A tryptophan on a strand lay among the helices and loops of this site on an ANTAR domain protein, in a surface that mixed hydrophobic side chains with several arginines. The binder was a helical miniprotein of 93 residues.

Target sequence: MLTVLLVNNALSAETCLKSVIRRIGGQLVAQAGTLAAMTPLLKLQSLTLVLIDLPSQEETALPILLKQAKAYPDTFFLFWTASEKQRKTEWENVLLCARPVRLDPLLNQIADQAPALLQRSPALKRLAAQSRQIRQAKQVLMERGMSEDEAHHALEKMAMNLRISRGEAARQVLTENKQK

Starting binder: GIKISKEEMDKVMSQPTDKEKGKAFFNLAKKKGVDFSKIKSIEDLSKLYAILDPVLFNNPEIAKKYGKKKLDEAIEVLLDYVLELSEQGKLNS

A model of the two together, with the target as the first chain:
Amino acid sequence: MLTVLLVNNALSAETCLKSVIRRIGGQLVAQAGTLAAMTPLLKLQSLTLVLIDLPSQEETALPILLKQAKAYPDTFFLFWTASEKQRKTEWENVLLCARPVRLDPLLNQIADQAPALLQRSPALKRLAAQSRQIRQAKQVLMERGMSEDEAHHALEKMAMNLRISRGEAARQVLTENKQK
Amino acid sequence: GIKISKEEMDKVMSQPTDKEKGKAFFNLAKKKGVDFSKIKSIEDLSKLYAILDPVLFNNPEIAKKYGKKKLDEAIEVLLDYVLELSEQGKLNS
Repeated sequence: MLTVLLVNNALSAETCLKSVIRRIGGQLVAQAGTLAAMTPLLKLQSLTLVLIDLPSQEETALPILLKQAKAYPDTFFLFWTASEKQRKTEWENVLLCARPVRLDPLLNQIADQAPALLQRSPALKRLAAQSRQIRQAKQVLMERGMSEDEAHHALEKMAMNLRISRGEAARQVLTENKQK
Repeated sequence: GIKISKEEMDKVMSQPTDKEKGKAFFNLAKKKGVDFSKIKSIEDLSKLYAILDPVLFNNPEIAKKYGKKKLDEAIEVLLDYVLELSEQGKLNS
């Protein structure tokens, strides 16, 4: 079971993050408005994932988060940050996700850095597998001369024209490439 | 701004499933000028909520009939549908 604590301080973001949690098969079990309010919830509950979206507080929040993550090595902390330079930390259970957050890169990052989470949710595992196939198909298209943006739009166009999902379009690109 | 009549929202809310409700709401918002092709990130979804929430709650006929909880649930269902379309590559159509 993918149990989730949401840490956020804006209503509009809260609604969207709840939709993301549902999409990945998470069960939202608690919410906090600050990292200080998060701390007692970590002590009282067995959590798999903490999702943190605290815009404009990211520089002050990160040191506090890293201290908490050290204390809870079996809980994954997914932290949204404005800085691309902070994509990795020394802590394996902290995922720094650069804004703006897109679902496919997020799923690939989870699969790459926190594969244990995939075993907690069939929906997350399925979405991560699809995102991996899309990434692989984009790489094939880029090897043929496309930019990343061109490869992205080519898969969307293929899915639209053939009336299939992006994942199915990606699998067709990969299948065609294997036959060559 | 975007304006949604009570009659238009009644058509959305009368759909039998969350998926059909989300699709109906998506089509209504698209007709009203929402450009879903600009939705690429989770932050873009948050902006969409910020646009739609006051459209619903500032219409007294809609707000009185459904209330905050059901209208928030309708927006959540729309966001779920938008995420599904993004996965399928269909937001740009």

Structures and outcomes alike were computed, with each verdict set by a predicted interface score and never by an assay. Each trial mutated the incumbent, meaning the best binder so far.

Trial 1 was E87R/Q88D. Binder E87 formed salt bridges with target R23 and R126 and also contacted L127, Q130 and R166, while binder Q88 met target S165 and the backbone of R166. The variant scored far below the start and could not be placed reliably. Arginine probably met repulsion among the target's arginines, though the mutations were not separated.

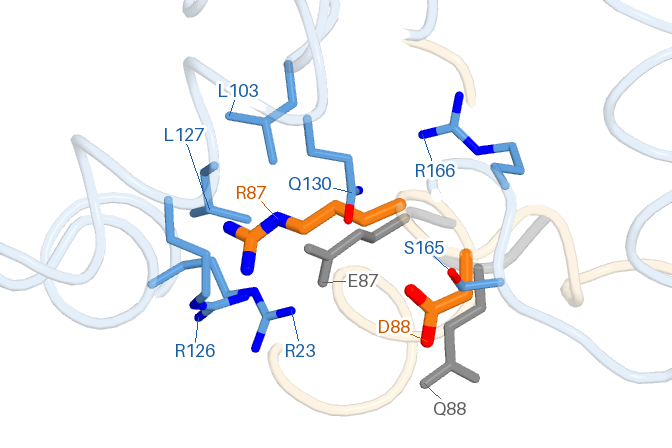
E87R/Q88D laid onto the earlier pose near target R23, R126 and R166, with old side chains gray, new ones orange and target residues blue. Here and below, any dashes link polar atoms that lie close in one sampled model; the text goes by what most predictions agree on, which may be fewer bonds.

Trial 2, V77R, changed a valine in binder helix 5 that had no lasting contact with the target. It came out ahead in the prediction and became the incumbent. The arginine sat near the like charge of target R22, and binder Y49 gained packing against target L11. These contacts did not clearly explain the gain.

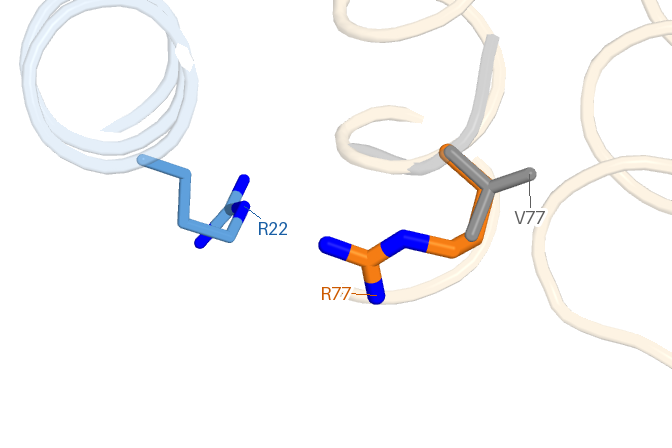
V77R beside target R22.

In trial 3, Q88A shortened the glutamine whose backbone hydrogen-bonded to that of target R166. The result was a predicted loss. Alanine only grazed target A159, I164 and R166, and binder N92 lost its hydrogen bond to target E156. Glutamine may have helped position the binder's tail.

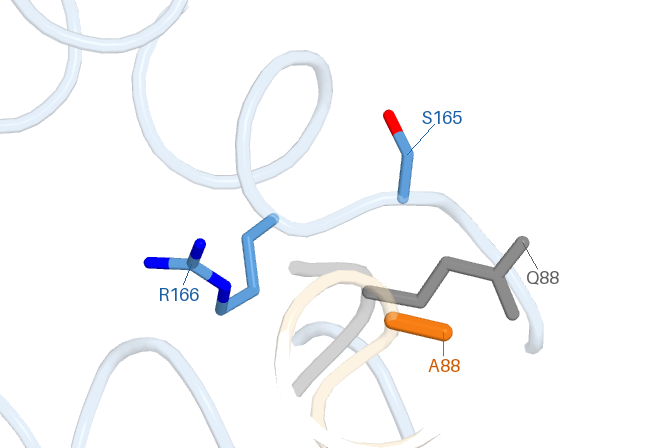
Q88A with target S165 and R166.

Trial 4 made D80N in helix 5, where the aspartate hydrogen-bonded to target S19 and paired with target R22. The variant was far inferior by the score, and its placement was uncertain. Asparagine has nearly the same shape and can still hydrogen-bond, so the missing charge was the likely cause.

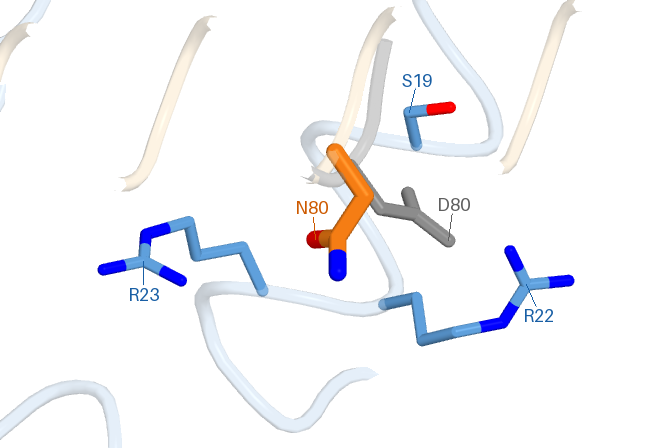
D80N among target S19, R22 and R23.

Trial 5 was S41D/E43R. Binder loop residue S41 rested on target P100. Binder E43, in helix 3, paired with target R99, lay against P100 and V101, and hydrogen-bonded to the V101 backbone. A large predicted loss followed, with no dependable binding arrangement. Reversing the charge opposite R99 was a plausible cause, but S41D could have contributed.

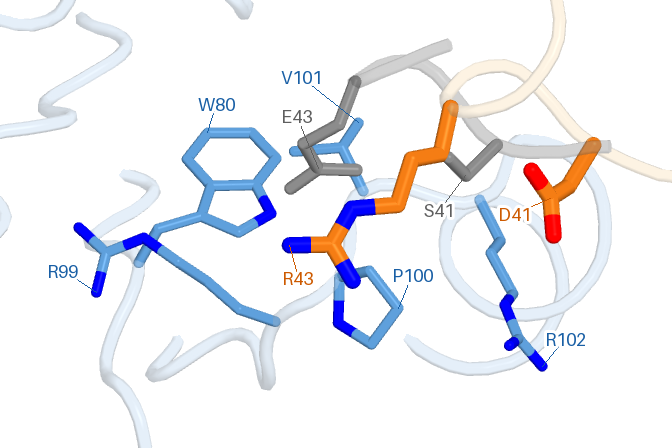
S41D/E43R by target W80, R99, P100, V101 and R102.

Trial 6, I75V, trimmed a helix 5 residue that brushed target T15. It scored below the incumbent. Valine kept no consistent contact, and binder Y49 lost its packing with target L11. The extra carbon of isoleucine may have supported this edge of the interface.

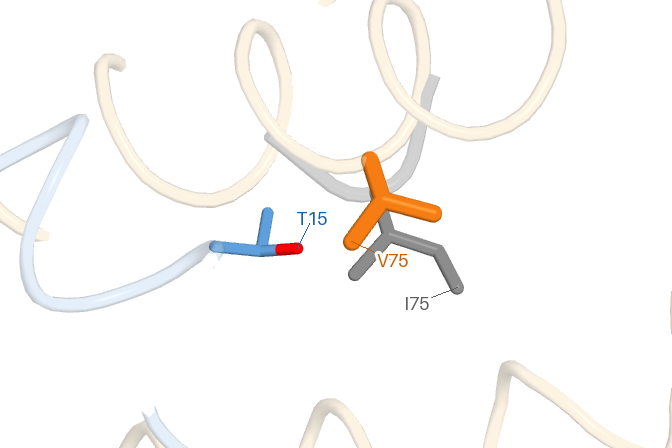
I75V next to target T15.

In trial 7, L83P replaced a leucine lying against target S19 and V20. The variant came out far behind in the prediction and had no trustworthy pose. Proline lacks the backbone hydrogen that a helix uses for bonding, so it probably distorted helix 5 while also removing hydrophobic contact.

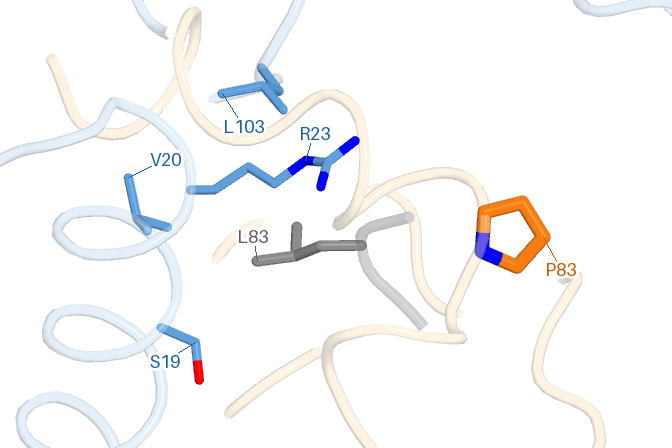
L83P overlaid on the earlier pose, with target S19, V20, R23 and L103.

Trial 8 introduced I42L/Y49A in helix 3. Binder I42 nestled against target V20, W80 and V101, with a backbone hydrogen bond to V101, while binder Y49 covered target L11, S12 and T15. The pair brought a large predicted gain and was carried forward. Leucine kept the same partners, whereas alanine only skimmed S12 and T15. Binder I75, E76 and L83 gained packing with target T15, K18 and R23, respectively, and binder S46 lost contact with target S12. Removing the bulky ring or reshaping the hydrophobic anchor may have let helix 5 settle closer, but neither mutation was tested alone.

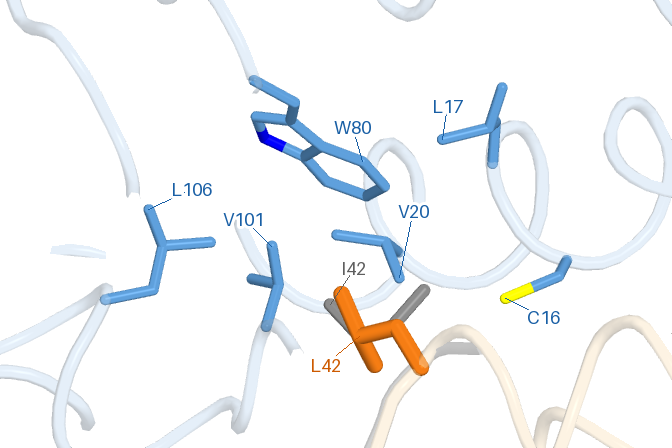
I42L amid target C16, L17, V20, W80, V101 and L106.

Trial 9 was S41M/E87D. The serine touched target P100, and the glutamate engaged target R23, R126, Q130 and R166. This variant scored far below the incumbent. Methionine spread across target P100, V101 and R102, while aspartate kept R23 and R166 but lost R126 and Q130. The shorter acid probably lacked reach, although methionine's share in the loss was unknown.

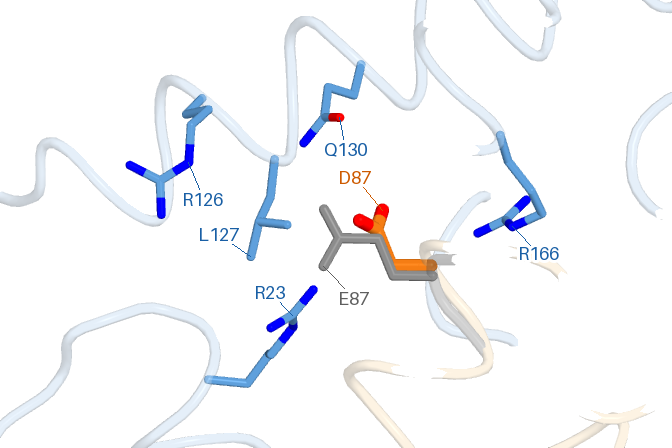
E87D with target R23, R126, Q130 and R166.

Trial 10, D53L, altered a helix 3 aspartate with no regular target partner. It was superior by the score and became the incumbent. Leucine settled against target L11 and S12, and binder A49 gained packing with S12. A nonpolar side chain likely suited the neighborhood of L11 better than a carboxylate, which prefers water.

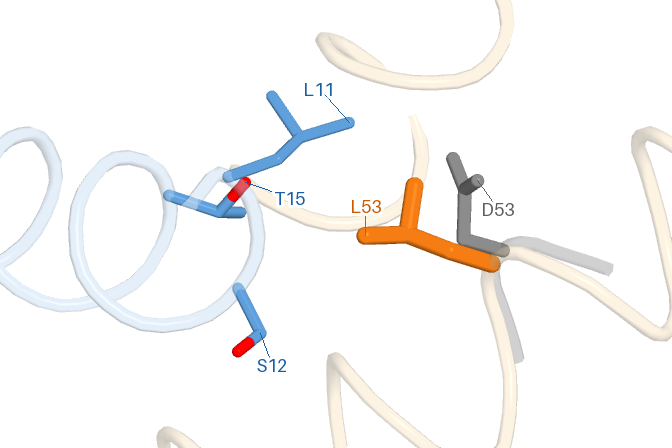
D53L near target L11, S12 and T15.

In trial 11, K40T replaced a loop lysine in glancing contact with target R102. The score was essentially unchanged, and the mutation was not kept. Threonine touched R102 just as lightly, suggesting a peripheral position.

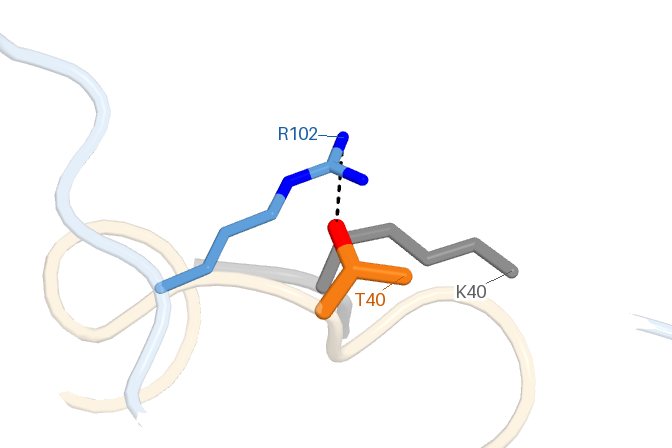
K40T beside target R102.

Trial 12 made E87F, at the glutamate that paired with target R23 and R126 and hydrogen-bonded to Q130 and R166. The predicted loss was large. The ring lay against target R23, L103, L107 and L127, and its backbone bonded to Q130, but the salt bridges were gone. Binder A49 and L53 also lost their packing around target L11 and S12. Hydrophobic contact apparently could not replace charge pairing here.

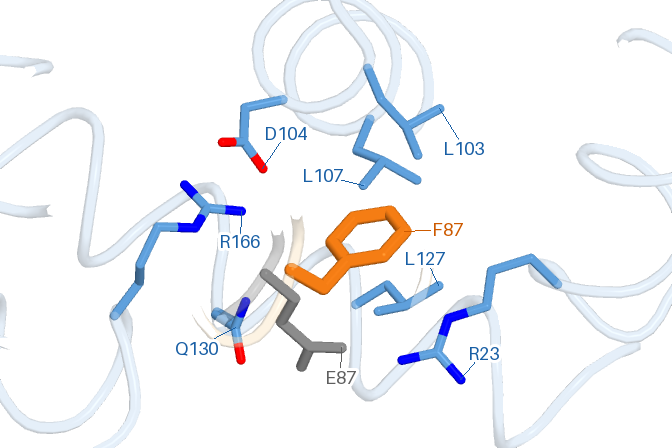
E87F among target R23, L103, L107, L127 and Q130.

Trial 13, E43I, changed the glutamate that paired with target R99, touched P100 and bonded to the V101 backbone. It came out far behind in the prediction, without a reliable placement. An isoleucine side chain can form neither polar interaction, which probably explained the loss.

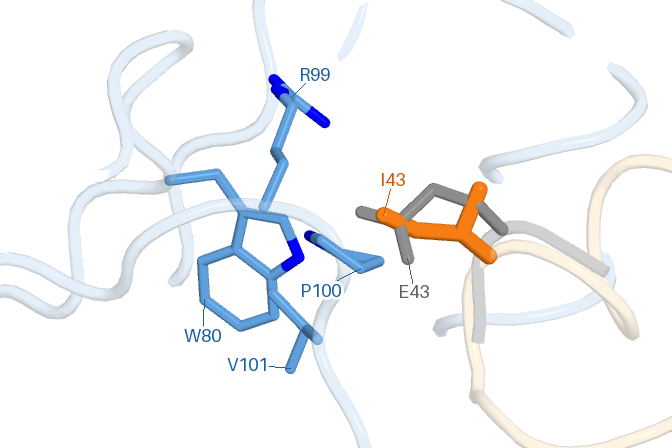
E43I laid onto the earlier pose by target W80, R99, P100 and V101.

Trial 14 was E43I/S86Y, changing that same partner of target R99 along with a helix 5 serine that had a backbone hydrogen bond with target R166. The pair was far inferior by the score, and the pose was unresolved. Tyrosine did not rescue E43I, and its own effect remained unknown.

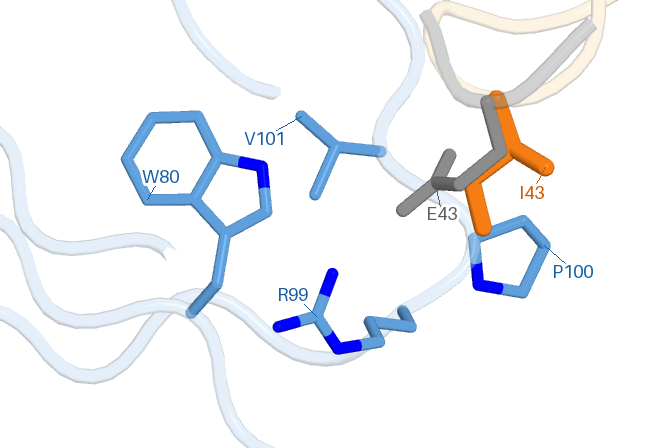
E43I from the double mutant, overlaid on the earlier pose near target W80, R99, P100 and V101.

In trial 15, E43L put leucine in place of the glutamate contacting target R99, P100 and V101. It scored far below the incumbent and yielded no convincing arrangement. Because differently branched hydrophobic residues fared alike, lost charge and hydrogen bonding seemed more important than shape.

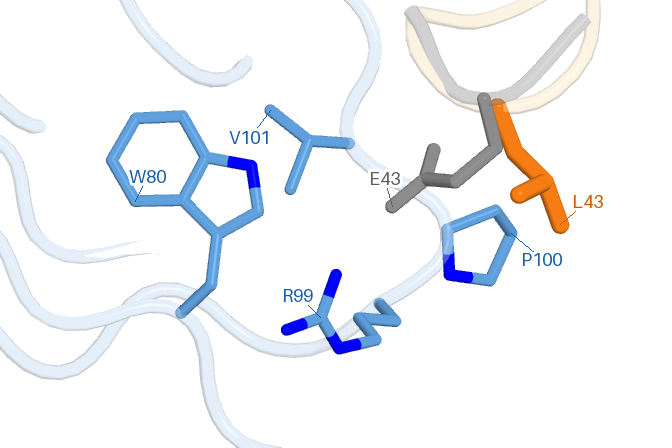
E43L superposed on the earlier pose, with target W80, R99, P100 and V101.

Trial 16, K40E, reversed the charge of the lysine that grazed target R102. It came out about level, and the incumbent stayed. Glutamate formed a salt bridge with R102, while binder D80 lost packing with target R22. A salt bridge at the rim may have offered little over contact with water.

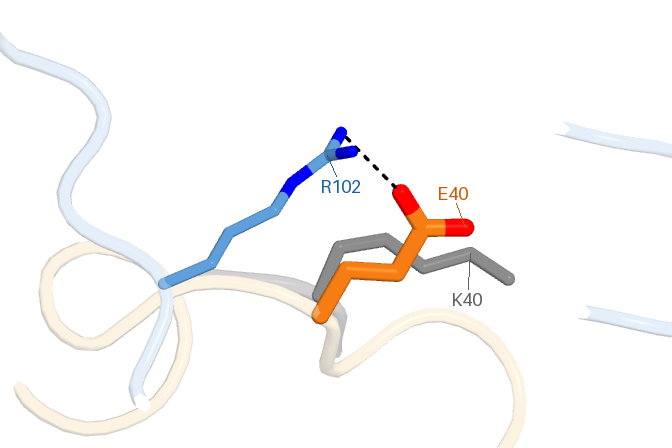
K40E next to target R102.

Trial 17 made D72Q in helix 5, where aspartate lightly touched target L11 and T15. This was a predicted gain, and the mutation was retained. Glutamine packed against both residues and hydrogen-bonded to target E14 and T15. Binder F57 reached target L11. Around target R22, binder D18 gained a salt bridge and R77 gained packing, while E76 lost its bridge and D80 its packing. Binder E76 also lost a backbone hydrogen bond with target S19. The longer, neutral side chain probably reached the target helix without repelling E14.

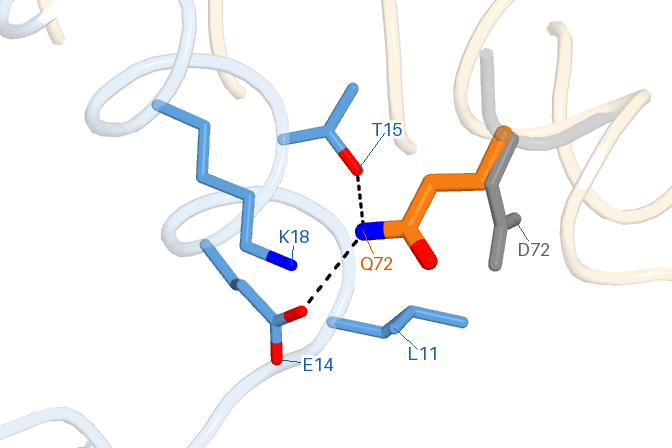
D72Q with target L11, E14, T15 and K18.

Trial 18, E84W, replaced a helix 5 glutamate that skimmed target R23. The variant roughly tied with the incumbent and was not adopted. Tryptophan likewise made only slight contact with R23, although binder E87 gained packing there. The large ring apparently found little surface to cover.

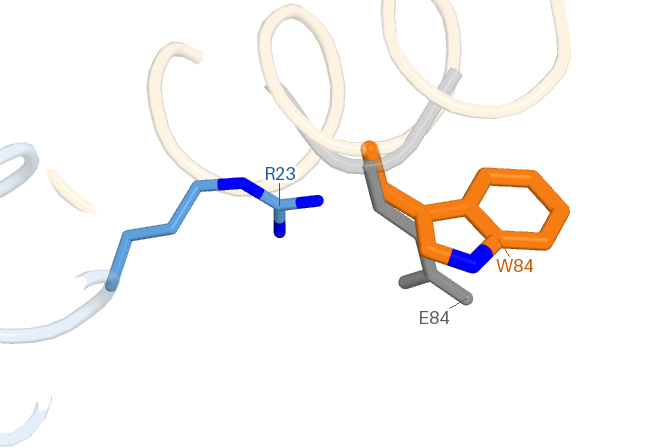
E84W beside target R23.

The best design overall came from trial 17 and carried I42L/Y49A/D53L/D72Q/V77R. It scored far above the start, and its interface was predicted with confidence.

Final binder: GIKISKEEMDKVMSQPTDKEKGKAFFNLAKKKGVDFSKIKSLEDLSKLAAILLPVLFNNPEIAKKYGKKKLQEAIERLLDYVLELSEQGKLNS

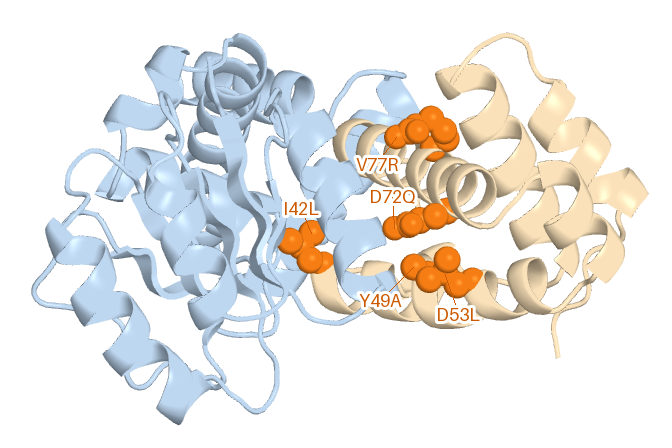
The final complex, with the target pale blue, the binder pale orange and side chains that differ from the start as orange spheres.

The predictions favored acidic binder residues opposite the target's arginines: E43 for target R99 and the V101 backbone, D80 for target R22 and S19, and the full-length glutamate E87 for target R23, R126 and Q130. Between these, binder leucines 42, 45, 79 and 83 covered the hydrophobic surface around target C16, V20 and V101. Near target L11 through T15, the preferred binder residues were leucine at 53, glutamine at 72 and isoleucine at 75, with alanine at 49 supported only together with leucine at 42. Glutamine at binder 88 was favored over alanine, and arginine at 77 over valine for unclear reasons, while positions 40 and 84 tolerated the mutations tried. The predictions argued against removing or reversing the key acidic charges, trading them for hydrophobic bulk, or placing proline within helix 5.